# A Nanobody on a Strand-and-Loop Surface: Reading an Interface One Mutation at a Time

## The surface under the binder

The binder covers a face of the target built mostly from strands, with loops at its margins. Aromatic side chains give this face a greasy middle, and polar and charged groups surround it. The target is a serine/threonine protein kinase from Intrasporangiaceae, and the sequence shown may be only one domain of it. The binder is a nanobody, a single antibody domain that reaches its target mainly through three loops, CDR1 to CDR3. Nothing here was tested at the bench: the structures and the effects on binding are all model predictions.

Target sequence: MNRTRILTVTASAATCLGLAVAGAAPAAASSPVLTFKDSAGHVVAKAWYDDLTDNLCAVSYRDGKTITAQIGPSSGSGISRTVVHSGFGKPRSCTGNLSIPEDKSYWMYVKFASQPSKDTTFYT

Starting nanobody: QVQLVESGGGLVRPGGSLRLSCAASGSTFKDYFMGWYRQAPGKQRELVARIFPTGSTIYADSVKGRFTISRDNAKNAVYLQMNSLKPEDTAVYYCNAFRLDLGNPEYWGQGTQVTVSS

Backbone model:
Amino acid sequence: MNRTRILTVTASAATCLGLAVAGAAPAAASSPVLTFKDSAGHVVAKAWYDDLTDNLCAVSYRDGKTITAQIGPSSGSGISRTVVHSGFGKPRSCTGNLSIPEDKSYWMYVKFASQPSKDTTFYT
Amino acid sequence: QVQLVESGGGLVRPGGSLRLSCAASGSTFKDYFMGWYRQAPGKQRELVARIFPTGSTIYADSVKGRFTISRDNAKNAVYLQMNSLKPEDTAVYYCNAFRLDLGNPEYWGQGTQVTVSS
Repeated sequence: MNRTRILTVTASAATCLGLAVAGAAPAAASSPVLTFKDSAGHVVAKAWYDDLTDNLCAVSYRDGKTITAQIGPSSGSGISRTVVHSGFGKPRSCTGNLSIPEDKSYWMYVKFASQPSKDTTFYT
Repeated sequence: QVQLVESGGGLVRPGGSLRLSCAASGSTFKDYFMGWYRQAPGKQRELVARIFPTGSTIYADSVKGRFTISRDNAKNAVYLQMNSLKPEDTAVYYCNAFRLDLGNPEYWGQGTQVTVSS
């Protein structure tokens, strides 16, 4: 924990810049997110593509339960990049800045533990 | 190791239909991305359709609405239903498979010829 304590007024949940728009999150963000939940509805893993930093990222909140996320182009062949994370309190795993072409469709495919896999498509 | 064998190619008139099949050998078929690519003479190989382990599909713009990819995990098979065929669809069609795991190889079949000609 840190502070932020209120005292720094940097709320844990929402701030004006990225946070204030979290509830009204602009559709233009086009940053796909795929989440995995336990039976009680708690998020236990997620993967996302961050359009601002051009990163594919994933995190598992369950030690020893692996999330694997992959991105590739919807047209053409090959796989661009993969990230893997298995919890244990480690920071999310990210690709670093991907140099992928703009105005192209991409897919993101995510596997977590024994749950059904998920996928989505998005444009850059 | 996965082996892929395509079948169902042939000669058909414009406007006709063909159904390609790809038989896969090996375990864990349900975890593979399966796809169809094609290569016409003098052109680069291009993606036609892909079906994800989830059942989600993507299509090249040139075939949307005319072609349908499907899979049968019990039979280790992938299909491409090709309707409203055009001469531009003439090519060798290849089945393709790969899996999400790091370092996983990509597998290709030998190809099956599709010829659309009056």

Residues are numbered sequentially along each chain. On the target, Trp107 and Tyr109 form the aromatic middle, Gln70 and Thr82 lie under CDR3, Ser74 sits in a loop, and Lys111, Lys118 and Asp119 supply charge. In the starting model, the binder's Phe33 (CDR1) and Phe52 (CDR2) both lay on Trp107 and Tyr109. Thr54 and Ser56 of CDR2 hydrogen-bonded to Asp119, and CDR3 added Phe98, Leu100 and Leu102.

Each variant below was built on the baseline, meaning the best-ranked design at that point.

## CDR3 beside Trp107

The first variant placed leucine at position 98 of CDR3, in place of Phe98. On this binder, the mutation was predicted to bind the target more tightly, and it was carried forward. Phe98 had rested on the target's Trp107, whereas Leu98 only grazed Ile79. The contacts alone do not explain the gain; perhaps a smaller side chain relieved crowding.

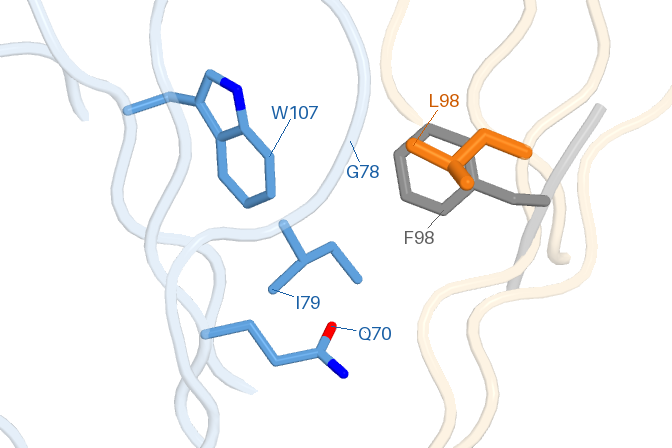
Leucine (orange) in place of Phe98 (gray), with target residues Gln70, Gly78, Ile79 and Trp107 in blue. Dashes in these pictures mark polar contacts in a single prediction; a bond that most other predictions lack is treated as absent in the text.

## CDR2 and CDR1 across the aromatic middle

The next variant put leucine in place of Phe52 in CDR2. Its predicted affinity was compromised, and the baseline stayed. Phe52 had covered the target's Trp107, Tyr109 and Asp119. The model gave no reliable placement for Leu52, so its contacts cannot be read. A likely reason is the loss of an aromatic ring from an aromatic patch.

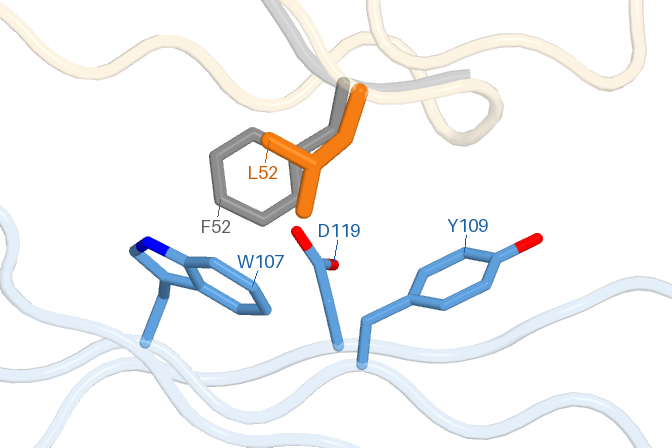
Leucine in place of Phe52, near target residues Trp107, Tyr109 and Asp119.

The same leucine in place of Phe52 was then paired with glutamate in place of Asp31 in CDR1. The double change was predicted to hurt binding, so the baseline was kept. Asp31 had made only slight contact with the target's Lys111, and neither new side chain was placed reliably. Leucine at 52 had already fared poorly alone, so this variant says little about the glutamate.

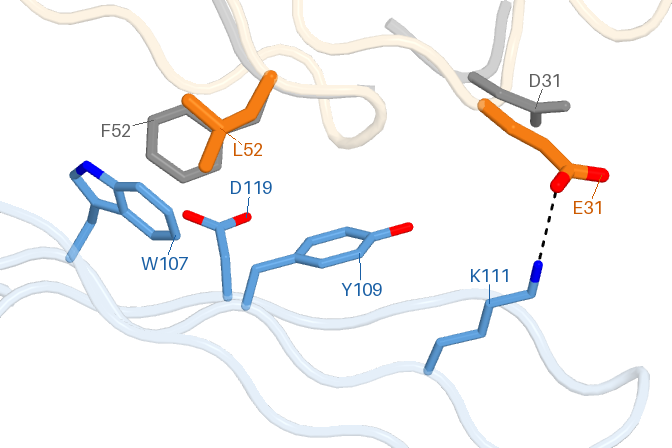
Leucine in place of Phe52 and glutamate in place of Asp31, near target residues Trp107, Tyr109, Lys111 and Asp119.

## CDR3 over Gln70 and Tyr109

Asparagine in place of Leu100, in CDR3, came next. This variant was predicted to bind the target much more loosely, and it was not adopted. Leu100 had nestled against the target's Gln70, Ile79 and Tyr109; Asn100 had no dependable position in the model. The probable cost is a polar amide where a greasy side chain had been partly buried.

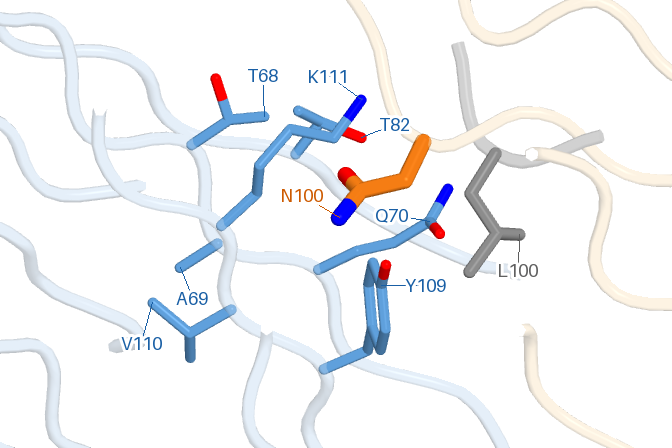
Asparagine in place of Leu100, near target residues including Gln70, Thr82 and Tyr109.

## CDR2 by Tyr109 and Asp119

Position 52 was revisited with tyrosine in place of Phe52. Predicted affinity was severely compromised, and the baseline was unchanged. Tyrosine keeps the ring that had covered the target's Trp107, Tyr109 and Asp119 but adds a hydroxyl. The new pose was too uncertain to show contacts; the extra polar group may simply have lacked room.

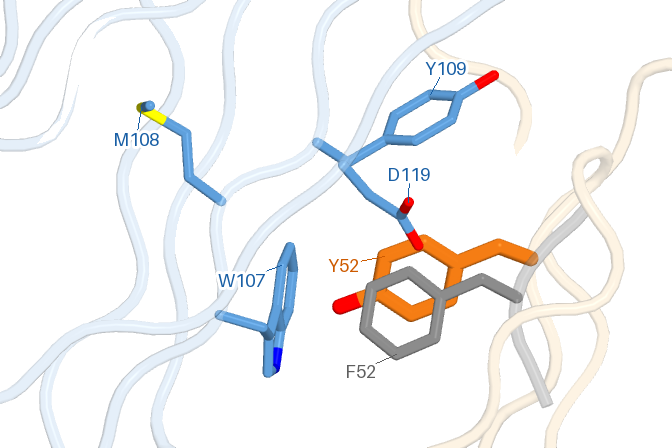
Tyrosine in place of Phe52, near target residues Trp107, Met108, Tyr109 and Asp119.

One position along, arginine took the place of Pro53. The change was predicted to hurt binding badly, and it was dropped. Pro53 had sat compactly against the target's Tyr109, while Arg53 could not be placed with confidence. A long, charged side chain is probably a poor substitute for a small, nonpolar one here.

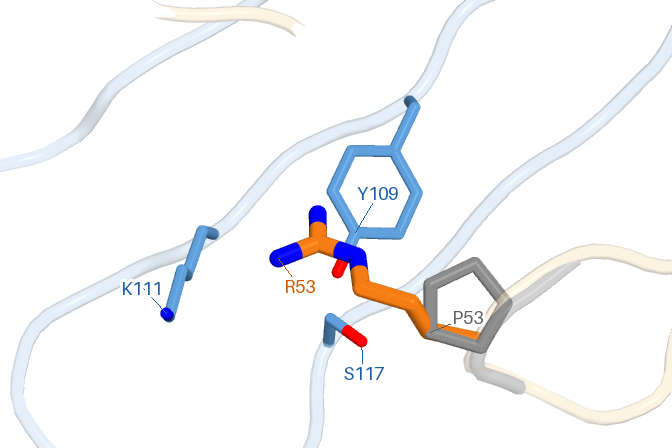
Arginine in place of Pro53, laid onto the earlier design's pose, near target residues Tyr109, Lys111 and Ser117.

## CDR1 and CDR2 together on Trp107

Another variant combined asparagine in place of Phe33, in CDR1, with leucine in place of Phe52. On this binder, the pair was predicted to bind the target more tightly, and it became the baseline. Phe33 had lain on the target's Trp107 and Tyr109; Asn33 kept Trp107 and hydrogen-bonded to Gln70. Leu52 kept Trp107 and Asp119 but gave up Tyr109. The whole pose shifted, bringing the binder's Asp31 into a salt bridge with Lys111 and its framework Leu47 against Ser74, with a backbone-to-backbone hydrogen bond to Gly76. Leucine at 52 had been unfavorable beside Phe33, so its value seems to depend on its surroundings. Asparagine was not tried alone.

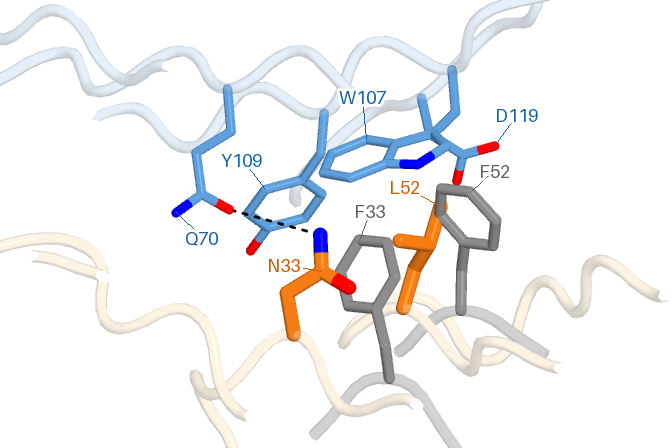
Asparagine in place of Phe33 and leucine in place of Phe52, near target residues Gln70, Trp107, Tyr109 and Asp119.

## CDR3 along Gln70

In CDR3, leucine replaced Arg99. Predicted affinity improved, and the mutation was retained. Arg99 had only brushed the target's Gln70. In the variant, the backbone of residue 99 hydrogen-bonded to Gln70. The leucine side chain does not make that bond itself; removing a bulky charge that had little contact may have let the loop settle.

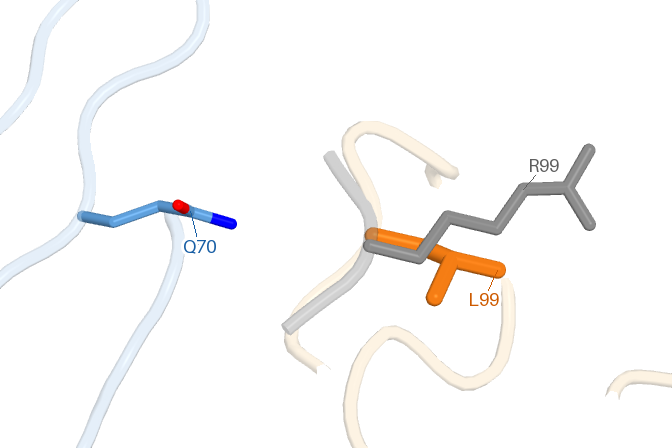
Leucine in place of Arg99, near target residue Gln70.

## CDR1 and CDR2 between Lys111 and Trp107

Two polar replacements were then made together: serine for Asp31 and threonine for Arg50, at the start of CDR2. The double change was predicted to hurt binding severely, and the baseline stood. In that baseline's model, Asp31 lightly touched the target's Lys111 and Arg50 lay along Trp107. Neither replacement was placed reliably. Losing a negative charge near a lysine may have contributed, but the two effects cannot be separated.

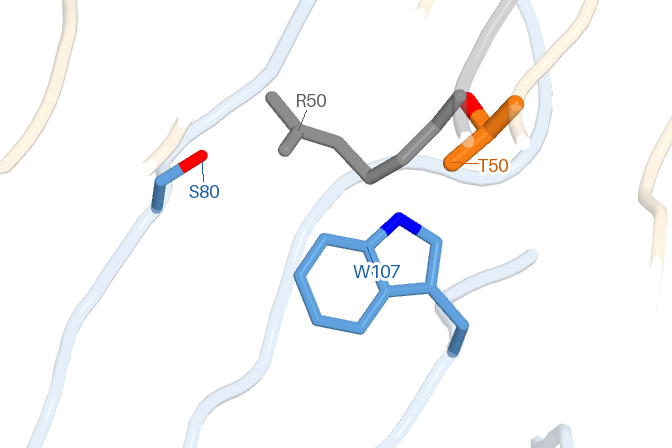
Threonine in place of Arg50, near target residues Ser80 and Trp107.

## The Ser74 and Thr82 edges

The following variant carried leucine in place of Ile58, in CDR2, and threonine in place of Asp101, in CDR3. It was predicted to bind the target more tightly and became the baseline. Leu58 kept its predecessor's contacts with the target's Ser74 and Trp107. Asp101 had made no lasting contact, whereas the backbone of Thr101 hydrogen-bonded to Thr82. Nearby, the binder's Asn104 gained a hydrogen bond to the backbone of Ser80. In exchange, Asn33 lost its bond to Gln70 and Leu47 its bond to Gly76. The new CDR3 bonds may account for the gain, though neither mutation was isolated.

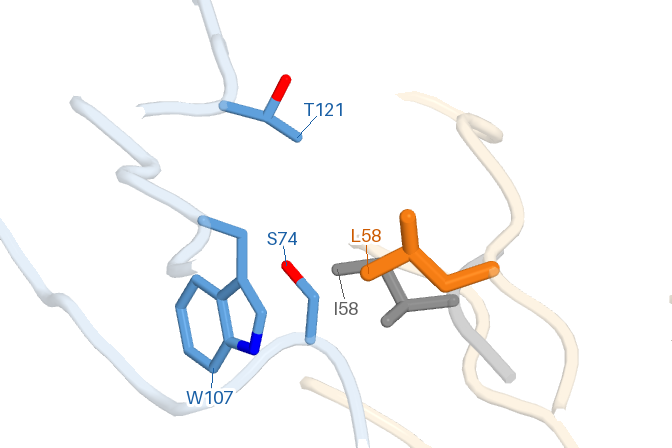
Leucine in place of Ile58, near target residues Ser74, Trp107 and Thr121.

## Charges at Lys111 and Asp119

Glutamate in place of Asp31 returned, now with aspartate in place of Gly103 in CDR3. Predicted affinity was essentially unaltered, and the baseline was retained. Asp31 had formed a salt bridge with the target's Lys111, and Glu31 formed it too, as expected of another acid. Position 103 had no lasting contact before or after.

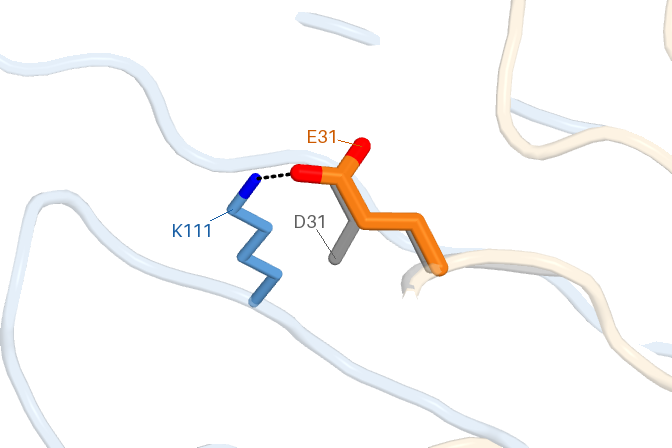
Glutamate in place of Asp31, near target residue Lys111.

Two aromatic residues came next: phenylalanine for Lys30, in CDR1, and tyrosine for Ser56, in CDR2. The pair was predicted to hurt binding greatly and was set aside. Lys30 had no lasting contact, and Phe30 merely skimmed the target's Lys111. Ser56 had hydrogen-bonded to Asp119; Tyr56 lost that bond and leaned on Thr121 instead. Asp31 now lay against Lys111, but Thr54 lost its contact with Lys118. Tyrosine's bulk may have forced the exchange, although the two mutations were not separated.

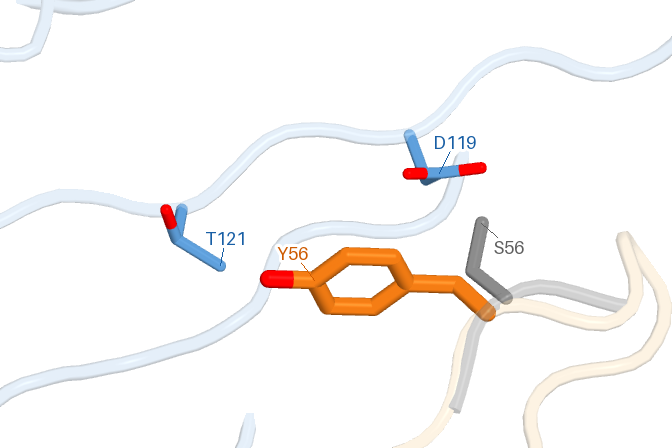
Tyrosine in place of Ser56, near target residues Asp119 and Thr121.

A single mutation followed at the same CDR2 position, glycine in place of Ser56. This variant was predicted to bind the target far more loosely, leaving the baseline in place. Ser56's hydrogen bond to the target's Asp119 shrank to a passing touch. Glycine has no side chain to form that bond, which is the likeliest reason for the loss.

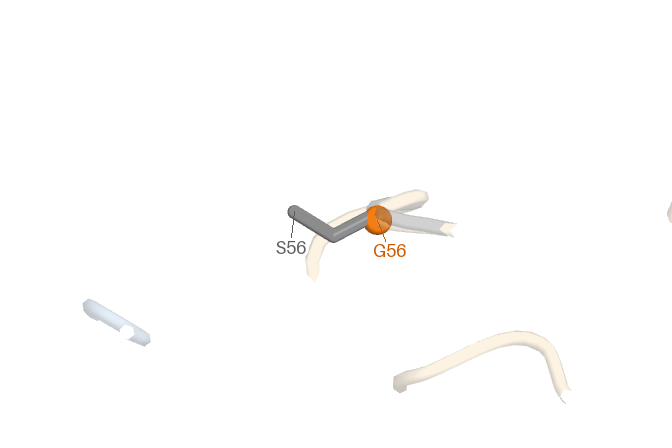
Glycine in place of Ser56, with the old binder laid onto the new pose and no target residue close enough to be drawn.

Lysine in place of Asn33 was then combined with aspartate in place of Ser56. Predicted affinity was heavily compromised, and the baseline did not change. Asn33 had rested on the target's Trp107 and Ser56 had bonded to Asp119; neither replacement took up a trustworthy position. An acid facing Asp119 would be expected to meet repulsion, but the lysine may share the blame.

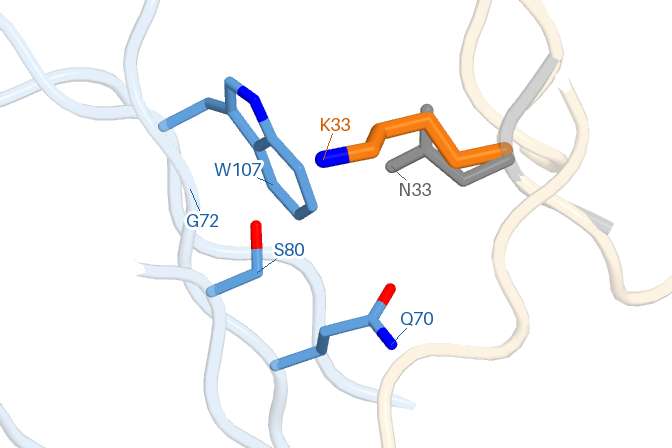
Lysine in place of Asn33, laid onto the earlier design's pose, near target residues Gln70, Gly72, Ser80 and Trp107.

## CDR1 and CDR2 around Tyr109

Two small residues were introduced together, serine for Lys30 and alanine for Pro53. The change was predicted to help binding, and both mutations were carried forward. Position 30 still had no lasting contact, and Ala53 stayed against the target's Tyr109, as Pro53 had. Asn33 regained its hydrogen bond to Gln70 and reached Tyr109, and Leu47 recovered its backbone bond to Gly76. Contacts from Leu58 to Ser74, Leu100 to Lys111 and Asn104 to the backbone of Thr82 were lost. This mixed exchange does not clearly explain the gain or divide the credit.

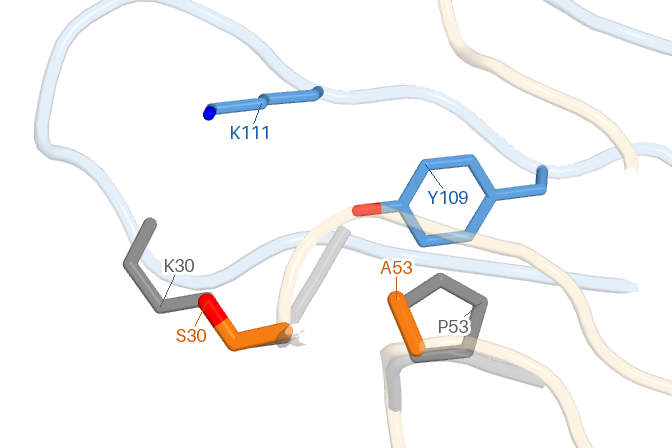
Alanine in place of Pro53 and serine in place of Lys30, near target residues Tyr109 and Lys111.

Finally, methionine took the place of Leu52. On this binder, it was predicted to bind the target much more loosely, and it was rejected. Leu52 had touched the target's Trp107 and Asp119; Met52 kept only Trp107. Asn33 also lost Trp107, and Leu47 lost Ser74. Both side chains are nonpolar, so the longer, more flexible shape of methionine may be what fitted poorly.

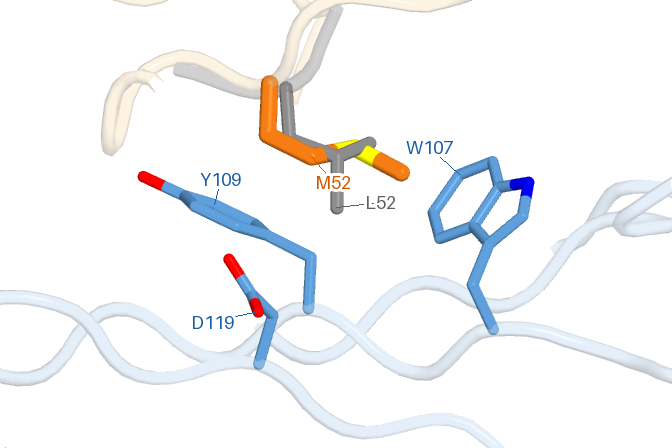
Methionine in place of Leu52, near target residues Trp107, Tyr109 and Asp119.

The overall best was therefore the variant with Ser30 and Ala53, together with every mutation carried forward before it. It was predicted to bind far better than the starting nanobody.

Final nanobody: QVQLVESGGGLVRPGGSLRLSCAASGSTFSDYNMGWYRQAPGKQRELVARILATGSTLYADSVKGRFTISRDNAKNAVYLQMNSLKPEDTAVYYCNALLLTLGNPEYWGQGTQVTVSS

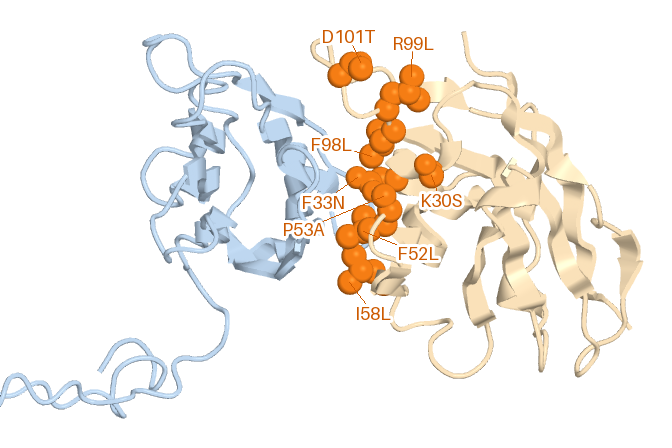
The whole final complex, with the target in pale blue, the binder in pale orange, and side chains that differ from the start as orange spheres.

## What this target wants from a binder

The predictions favor a compact, nonpolar center with well-placed polar groups around it. Over the target's Trp107, leucine at 52 suits a binder that has asparagine at 33; it did poorly beside Phe33, and tyrosine and methionine fared badly in the settings where each was tried. Position 53, against Tyr109, favors something small and nonpolar, not arginine. In CDR3, leucine is favored at 98, 99 and 100, and asparagine at 100 is best avoided.

Around that center, serine at 56 is the clearest polar requirement, because glycine alone was enough to undo much of the predicted binding at Asp119. Tyrosine and aspartate there also failed, though only in pairs. An acid at 31 suits Lys111, with aspartate and glutamate apparently interchangeable. Keeping Arg50 on Trp107 looks prudent, but it was changed only alongside Asp31. Asn33 and Asn104 add hydrogen bonds in the final model, to Gln70 and around Ser80 and Thr82. The benefits of serine at 30, leucine at 58 and threonine at 101 remain tentative, since each arrived with a partner.